# Side-chain changes in a minibinder against a putative Se/S carrier protein-like domain

The surface covered by the binder spanned helices, strands and loops of the target, a putative Se/S carrier protein-like domain-containing protein from Alkaliphilus metalliredigens. It combined tyrosines and aliphatic side chains with several arginines. All structures and binding outcomes described here were computed rather than measured.

Target sequence: MSGGDQMYEKLIHQEYYLMVFHSKSYVVQLYQYLRRNYENKFDLISTPCRLKAGCSYSLRFYQLDDLNIIKNILAEQPQHFSTTKGVVYLSQRVNKRRTFTKIETI

Starting binder, 86 residues in three helices: NEEEEEEEEEIKEMKELLKKLFKLMEQIIEKRRKEGDSEELEILIAMLAGDIEEMLDYYETFKDNPEFQKEFDKFFAALKAFLKLN

Here is the predicted structure of the unmutated complex.
Amino acid sequence: MSGGDQMYEKLIHQEYYLMVFHSKSYVVQLYQYLRRNYENKFDLISTPCRLKAGCSYSLRFYQLDDLNIIKNILAEQPQHFSTTKGVVYLSQRVNKRRTFTKIETI
Amino acid sequence: NEEEEEEEEEIKEMKELLKKLFKLMEQIIEKRRKEGDSEELEILIAMLAGDIEEMLDYYETFKDNPEFQKEFDKFFAALKAFLKLN
Repeated sequence: MSGGDQMYEKLIHQEYYLMVFHSKSYVVQLYQYLRRNYENKFDLISTPCRLKAGCSYSLRFYQLDDLNIIKNILAEQPQHFSTTKGVVYLSQRVNKRRTFTKIETI
Repeated sequence: NEEEEEEEEEIKEMKELLKKLFKLMEQIIEKRRKEGDSEELEILIAMLAGDIEEMLDYYETFKDNPEFQKEFDKFFAALKAFLKLN
């Protein structure tokens, strides 16, 4: 712990995108599909409390173009995801603090 | 001042994350003991890995701040215990 500053910095993403869903019902199911079909592109993380979305999980990804994968799945499976909407944030460390900037509402 | 208010909100957020992390660790231990390996267990472990990364993000920001030290001690103790069991 005391000597591990360099190691922990390598484990921290400086920038990523976060899809925060309004509905919690299908996030885990969507993640399971993404994990099987788009390996290593999406992570599931706890939704940061400051975003005031309740006790939920959100999808983290690293290239904005990969949002199109989410959008296509939502469009192709309307009976499960047709009412699933949310907000996409850009997450960045600025001045050694994590910030979230809204970039799109779906 | 705004910096002090921001830190109070951030420690509150970190405490909530730590609670979620502990609950998830308990769920993983119990599910592995009862059911063994499964896709459901892999999902829980992936969720825990994300939560751990977020705790490390807080640690990088606040590791030298004594007001956060108690919570970091809890986190690292729990992580150490979890890794010994798994």

Each variant was made from the best design so far, the incumbent, and compared with it.

## F76I

F76I was predicted to leave the binder about as potent as the starting design, which remained the incumbent. In binder helix 3, Phe76 had rested against target Tyr8, whereas isoleucine only grazed it. That aromatic contact therefore appeared dispensable.

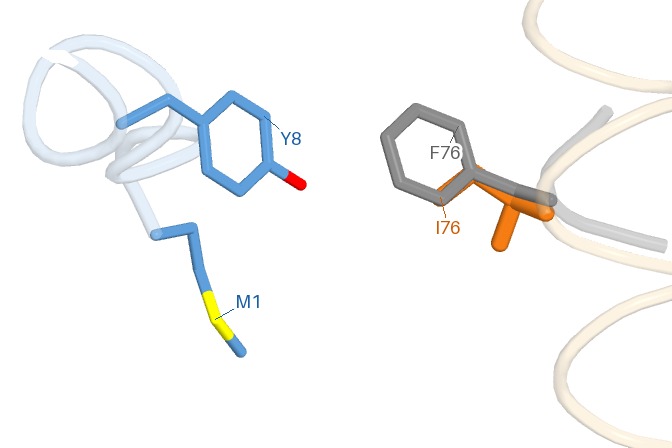
F76I near target Met1 and Tyr8, with the old side chain gray, the new one orange and target residues blue. Throughout, dashed lines are the polar contacts of just the one model drawn; some don't hold up in repeat predictions, and the text doesn't count them.

## E13P/E60D

The computed verdict on E13P/E60D was a gain, and this variant became the incumbent. In binder helix 1, proline kept Glu13's packing against target Cys49 and Arg50 but gave up its salt bridge and hydrogen bond to Arg50. In binder helix 2, Glu60 had lain against target Glu9 and Ile12. Aspartate remained near the like charge of Glu9, but hydrogen-bonded to target Tyr8 and formed salt bridges with Arg93 and Lys96. The shorter acid may have placed its charge better, although neither change was tested alone.

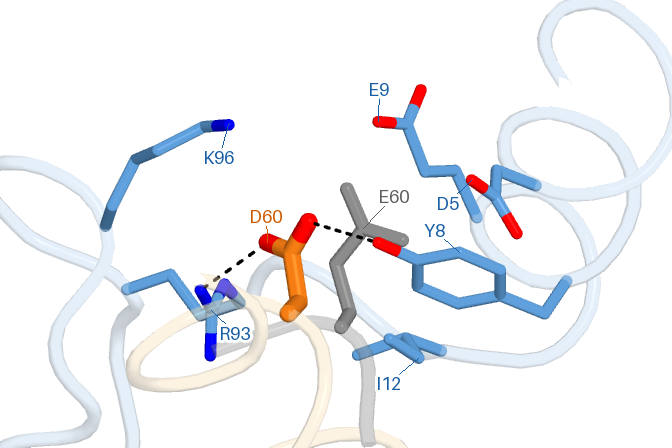
E60D among target Tyr8, Glu9, Ile12, Arg93 and Lys96.

## Y59K

With Y59K, the binder was expected to bind less readily, and the change was dropped. Tyr59, in binder helix 2, had hydrogen-bonded to target Asp5 and packed against Tyr8. Lysine kept only the packing, and binder Asp60 lost its hold on target Tyr8, suggesting that the tyrosine helped to position its neighbour.

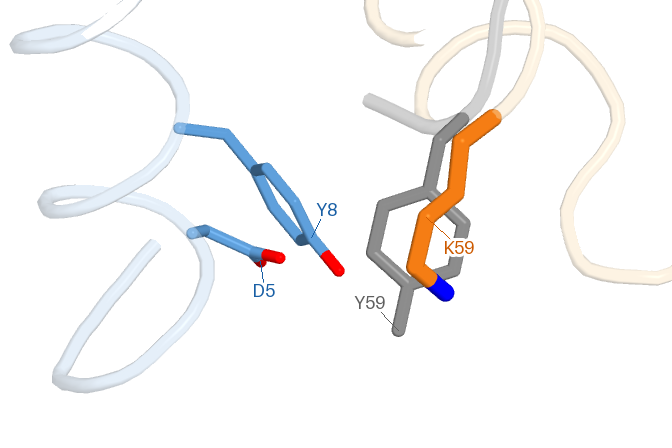
Y59K beside target Asp5 and Tyr8.

## L56N/Y59W

L56N/Y59W was modelled as probably looser than the incumbent, which was retained. Binder Leu56 had covered target Tyr8, Leu11 and Ile12, a hydrophobic patch that polar asparagine scarcely reached. Binder Trp59 only brushed target Tyr8 and lacked the hydrogen bond to Asp5. Either change could have caused the decline.

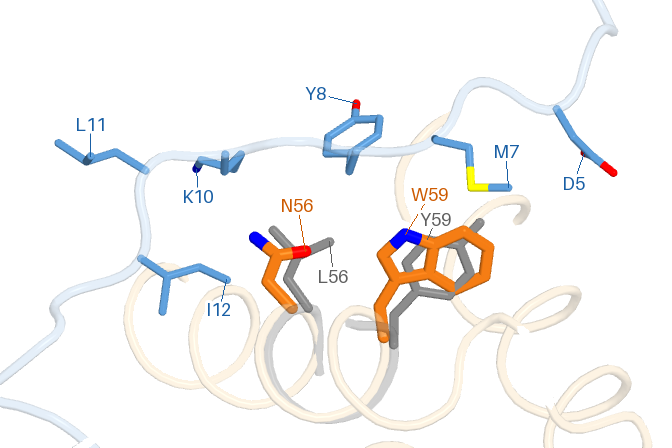
L56N/Y59W facing target Asp5, Tyr8, Leu11 and Ile12.

## I43M/Y58Q

For predicted binding, I43M/Y58Q was strongly detrimental and was discarded. Ile43, in binder helix 2, had packed against target Tyr31 and Gln32; methionine met target Tyr57 instead, in a shifted pose that cost helix 1 its contacts through binder Glu6 and Pro13. Binder Tyr58 had only grazed target Arg50, and glutamine found no steady partner. Branched isoleucine may have helped seat the helix, but the two effects could not be separated.

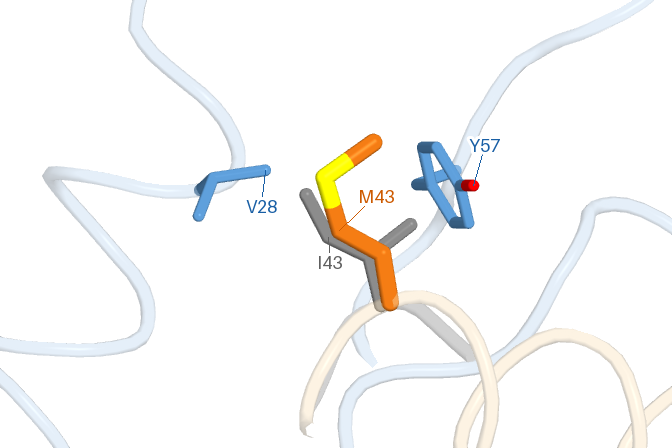
I43M near target Val28 and Tyr57, with the old binder laid onto the new pose.

## L17V/D57I

L17V/D57I was predicted to render the binder far less potent and was not kept. Val17, in binder helix 1, made firmer contact with target Cys49 than leucine had. In helix 2, binder Asp57 had formed salt bridges with target Arg50, Arg93 and Arg98. Isoleucine preserved packing against target Ile12 and Arg98 but could not pair with those charges, making it the likelier cause.

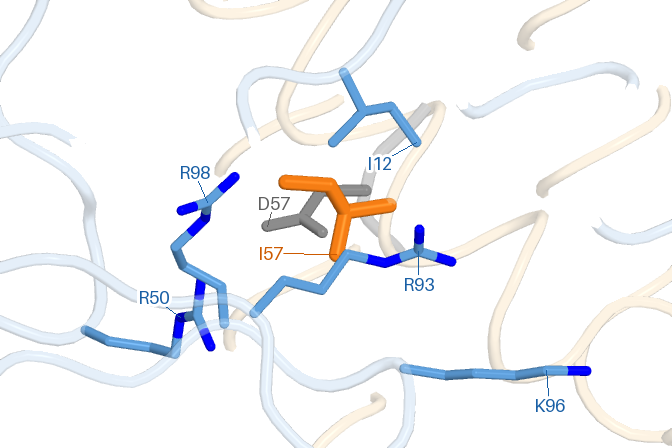
D57I among target Ile12, Arg50, Arg93 and Arg98.

## E54K

The computed verdict on E54K was a large loss, and the incumbent stood. Glu54, in binder helix 2, had rested on target Pro48. With lysine, the binder could not be placed reliably, so no new contacts could be read. Repulsion from nearby target Arg50 was one possible explanation.

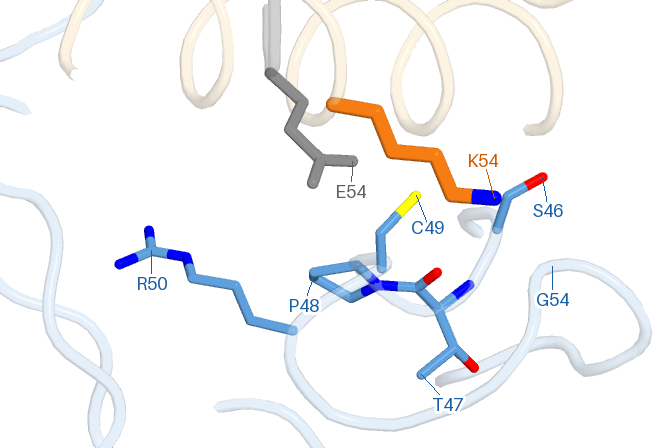
E54K beside target Pro48, Cys49 and Arg50.

## K20Y/D60N

Carrying K20Y/D60N, the binder was expected to bind much less readily, and both changes were dropped. Lys20, in binder helix 1, had hydrogen-bonded to the backbone of target Thr47 and touched Cys49; tyrosine merely skimmed target Ser46. Binder Asn60, similar in size to aspartate but uncharged, lost the salt bridges to target Arg93 and Lys96 and the hydrogen bond to Tyr8. Both sites probably contributed.

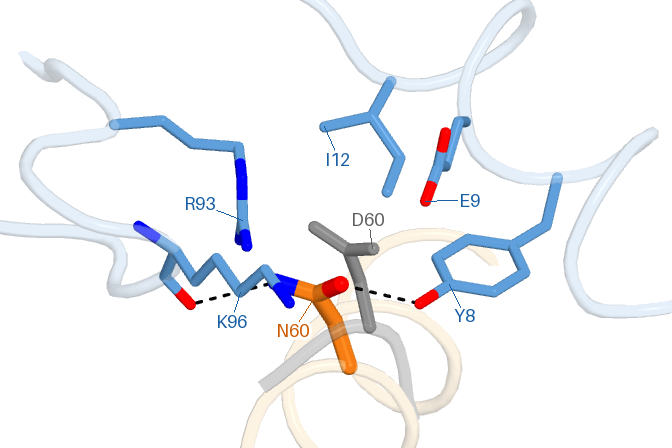
D60N near target Tyr8, Glu9, Arg93 and Lys96.

## E16K/K20R

E16K/K20R was modelled as probably tighter and became the incumbent. Binder Lys16 still lay against target Cys49, while binder Arg20 kept the backbone hydrogen bond to target Thr47 but left Cys49. Elsewhere, binder Leu17, Glu39 and Ile43 gained contacts with target Cys49, Gln32 and Leu44, respectively, as other contacts lapsed. These exchanges did not clearly explain the gain.

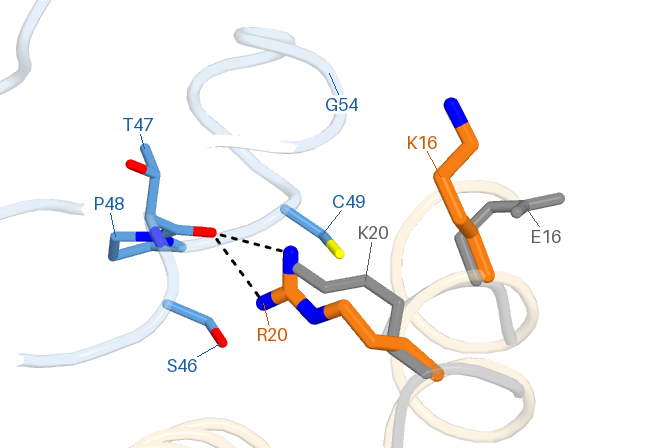
E16K/K20R alongside target Ser46, Thr47, Pro48 and Cys49.

## Y59K in the E16K/K20R background

For predicted binding, Y59K was again detrimental and was set aside. Lysine retained contact with target Tyr8 without the hydrogen bond to Asp5, and binder Asp60 stopped packing against target Tyr8 and Arg93. The recurrence supported a role for binder Tyr59 in organising adjacent contacts.

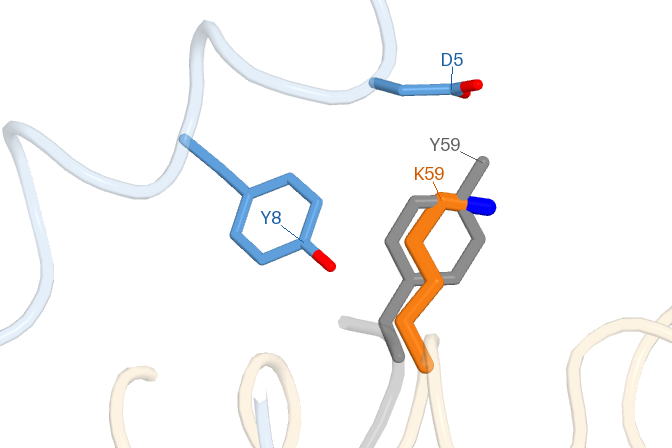
Y59K with target Asp5 and Tyr8.

## E39Y

E39Y was predicted to leave potency about equal, so the incumbent was unchanged. Glu39, early in binder helix 2, had hydrogen-bonded to target Gln32 and paired with Arg35. Tyrosine kept only the packing against Gln32, implying that these polar contacts were replaceable.

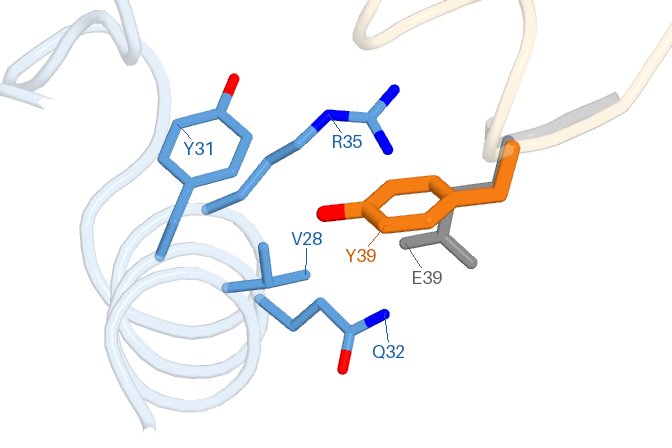
E39Y near target Val28, Tyr31, Gln32 and Arg35.

## E42Q/K80F

The computed verdict on E42Q/K80F was neutral, and neither change was adopted. At binder position 42, a salt bridge to target Arg35 became a hydrogen bond, which apparently sufficed. Position 80, in binder helix 3, had no lasting target contact with either side chain.

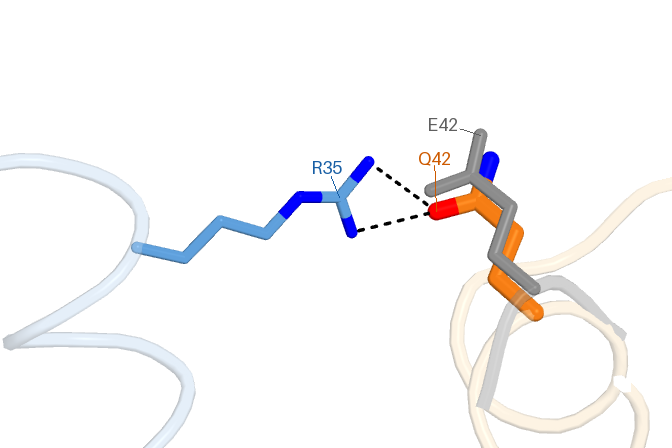
E42Q opposite target Arg35.

## E6V/K80G

With E6V/K80G, the binder was expected to bind much as before, and the incumbent stayed. Valine removed the salt bridge from Glu6, in binder helix 1, to target Arg97, while binder position 80 still lacked a partner. Exposed salt bridges often contribute little because water competes for both charges, as may have happened here.

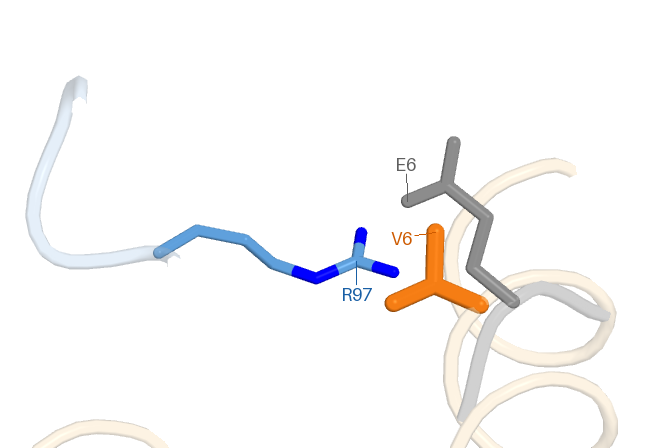
E6V opposite target Arg97.

## M47L

M47L was modelled as probably tighter than the incumbent and replaced it. In binder helix 2, Met47 had contacted target Tyr57, whereas leucine also engaged Leu44 and Ile45. Its branched, less flexible side chain probably fitted these hydrophobic strand residues better. Binder Tyr59 meanwhile lost its hydrogen bond to target Asp5, suggesting that this bond was not essential.

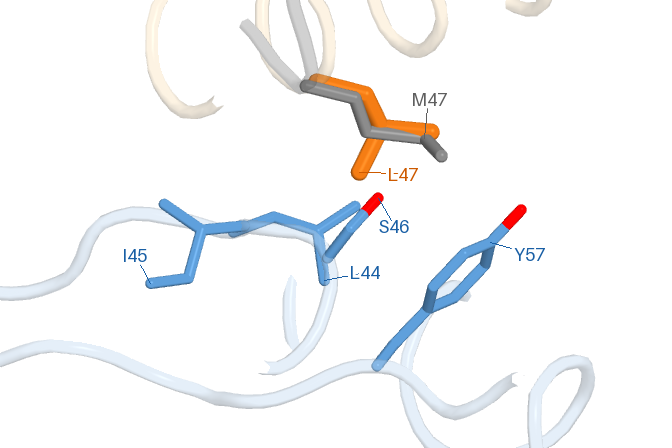
M47L against target Leu44, Ile45, Ser46 and Tyr57.

## E54R

For predicted binding, E54R was detrimental and was not retained. Binder Glu54 had packed against target Pro48 and hydrogen-bonded to the Cys49 backbone. Arginine kept the Pro48 contact, reached target Ile45 and bonded to the Ser46 backbone instead, while binder Arg20 lost its bond to target Thr47. As with lysine, positive charge seemed poorly suited to this position.

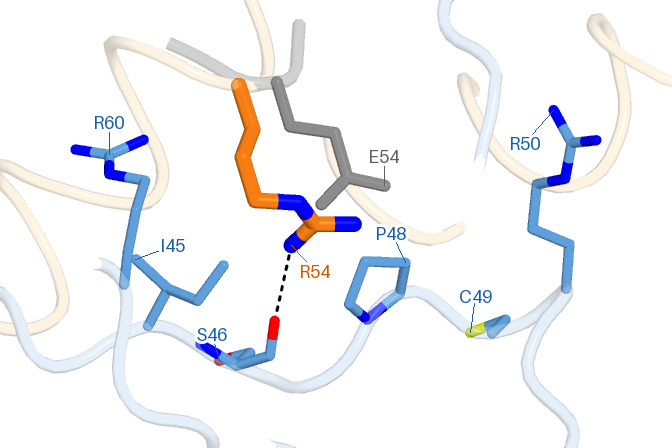
E54R near target Ile45, Ser46, Pro48, Cys49 and Arg50.

## D57K/Y59F

D57K/Y59F was predicted to render the binder far less potent and was rejected. No reliable placement of the binder emerged. Lysine reversed the charge that had paired with target Arg50, Arg93 and Arg98, while phenylalanine removed only the hydroxyl from a ring resting on target Tyr8. The reversal was the more plausible cause, though it was not isolated.

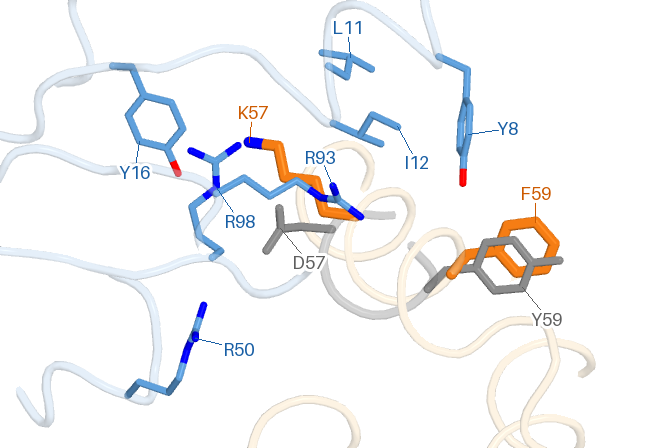
D57K/Y59F among target Tyr8, Ile12, Arg50, Arg93 and Arg98.

## The design carrying E13P/E16K/K20R/M47L/E60D

The best design overall carried E13P/E16K/K20R/M47L/E60D. It was predicted to bind far better than the starting design, through a confidently modelled interface.

Final sequence: NEEEEEEEEEIKPMKKLLKRLFKLMEQIIEKRRKEGDSEELEILIALLAGDIEEMLDYYDTFKDNPEFQKEFDKFFAALKAFLKLN

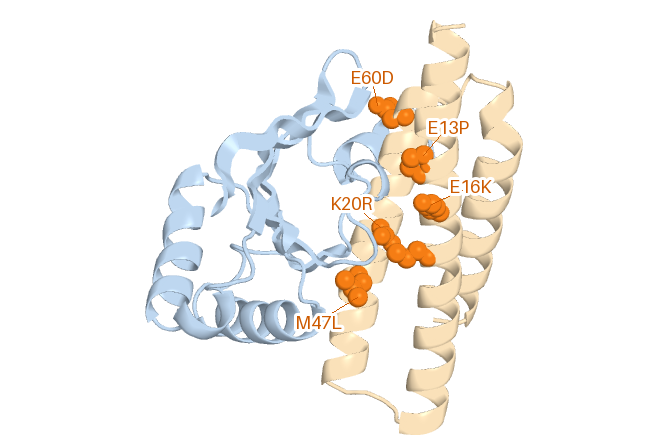
The final complex, with the target pale blue, the binder pale orange and side chains differing from the start as orange spheres.

The predictions favored an interface carried by binder helix 2, with acids facing the target's basic residues: Asp57 among target Arg50, Arg93 and Arg98, and Asp60 beside target Arg93 and Lys96. Binder Glu54 suited the target backbone at Cys49, and binder Glu53, never varied, paired with target Arg60. Around these acids, the favored binder side chains were branched and hydrophobic at Ile43, Leu47 and Leu56, with Tyr59 against target Tyr8. Binder helix 1 added Pro13 and Lys16 against target Cys49, and a long hydrogen-bond donor at position 20.

Binder positions 6, 39, 42, 76 and 80 tolerated the changes tried. The predictions disfavored positive charge at binder positions 54 and 59. On the less direct evidence of paired changes, they also argued against removing the acids at 57 and 60, making 56 polar, or placing methionine at 43 or tyrosine at 20.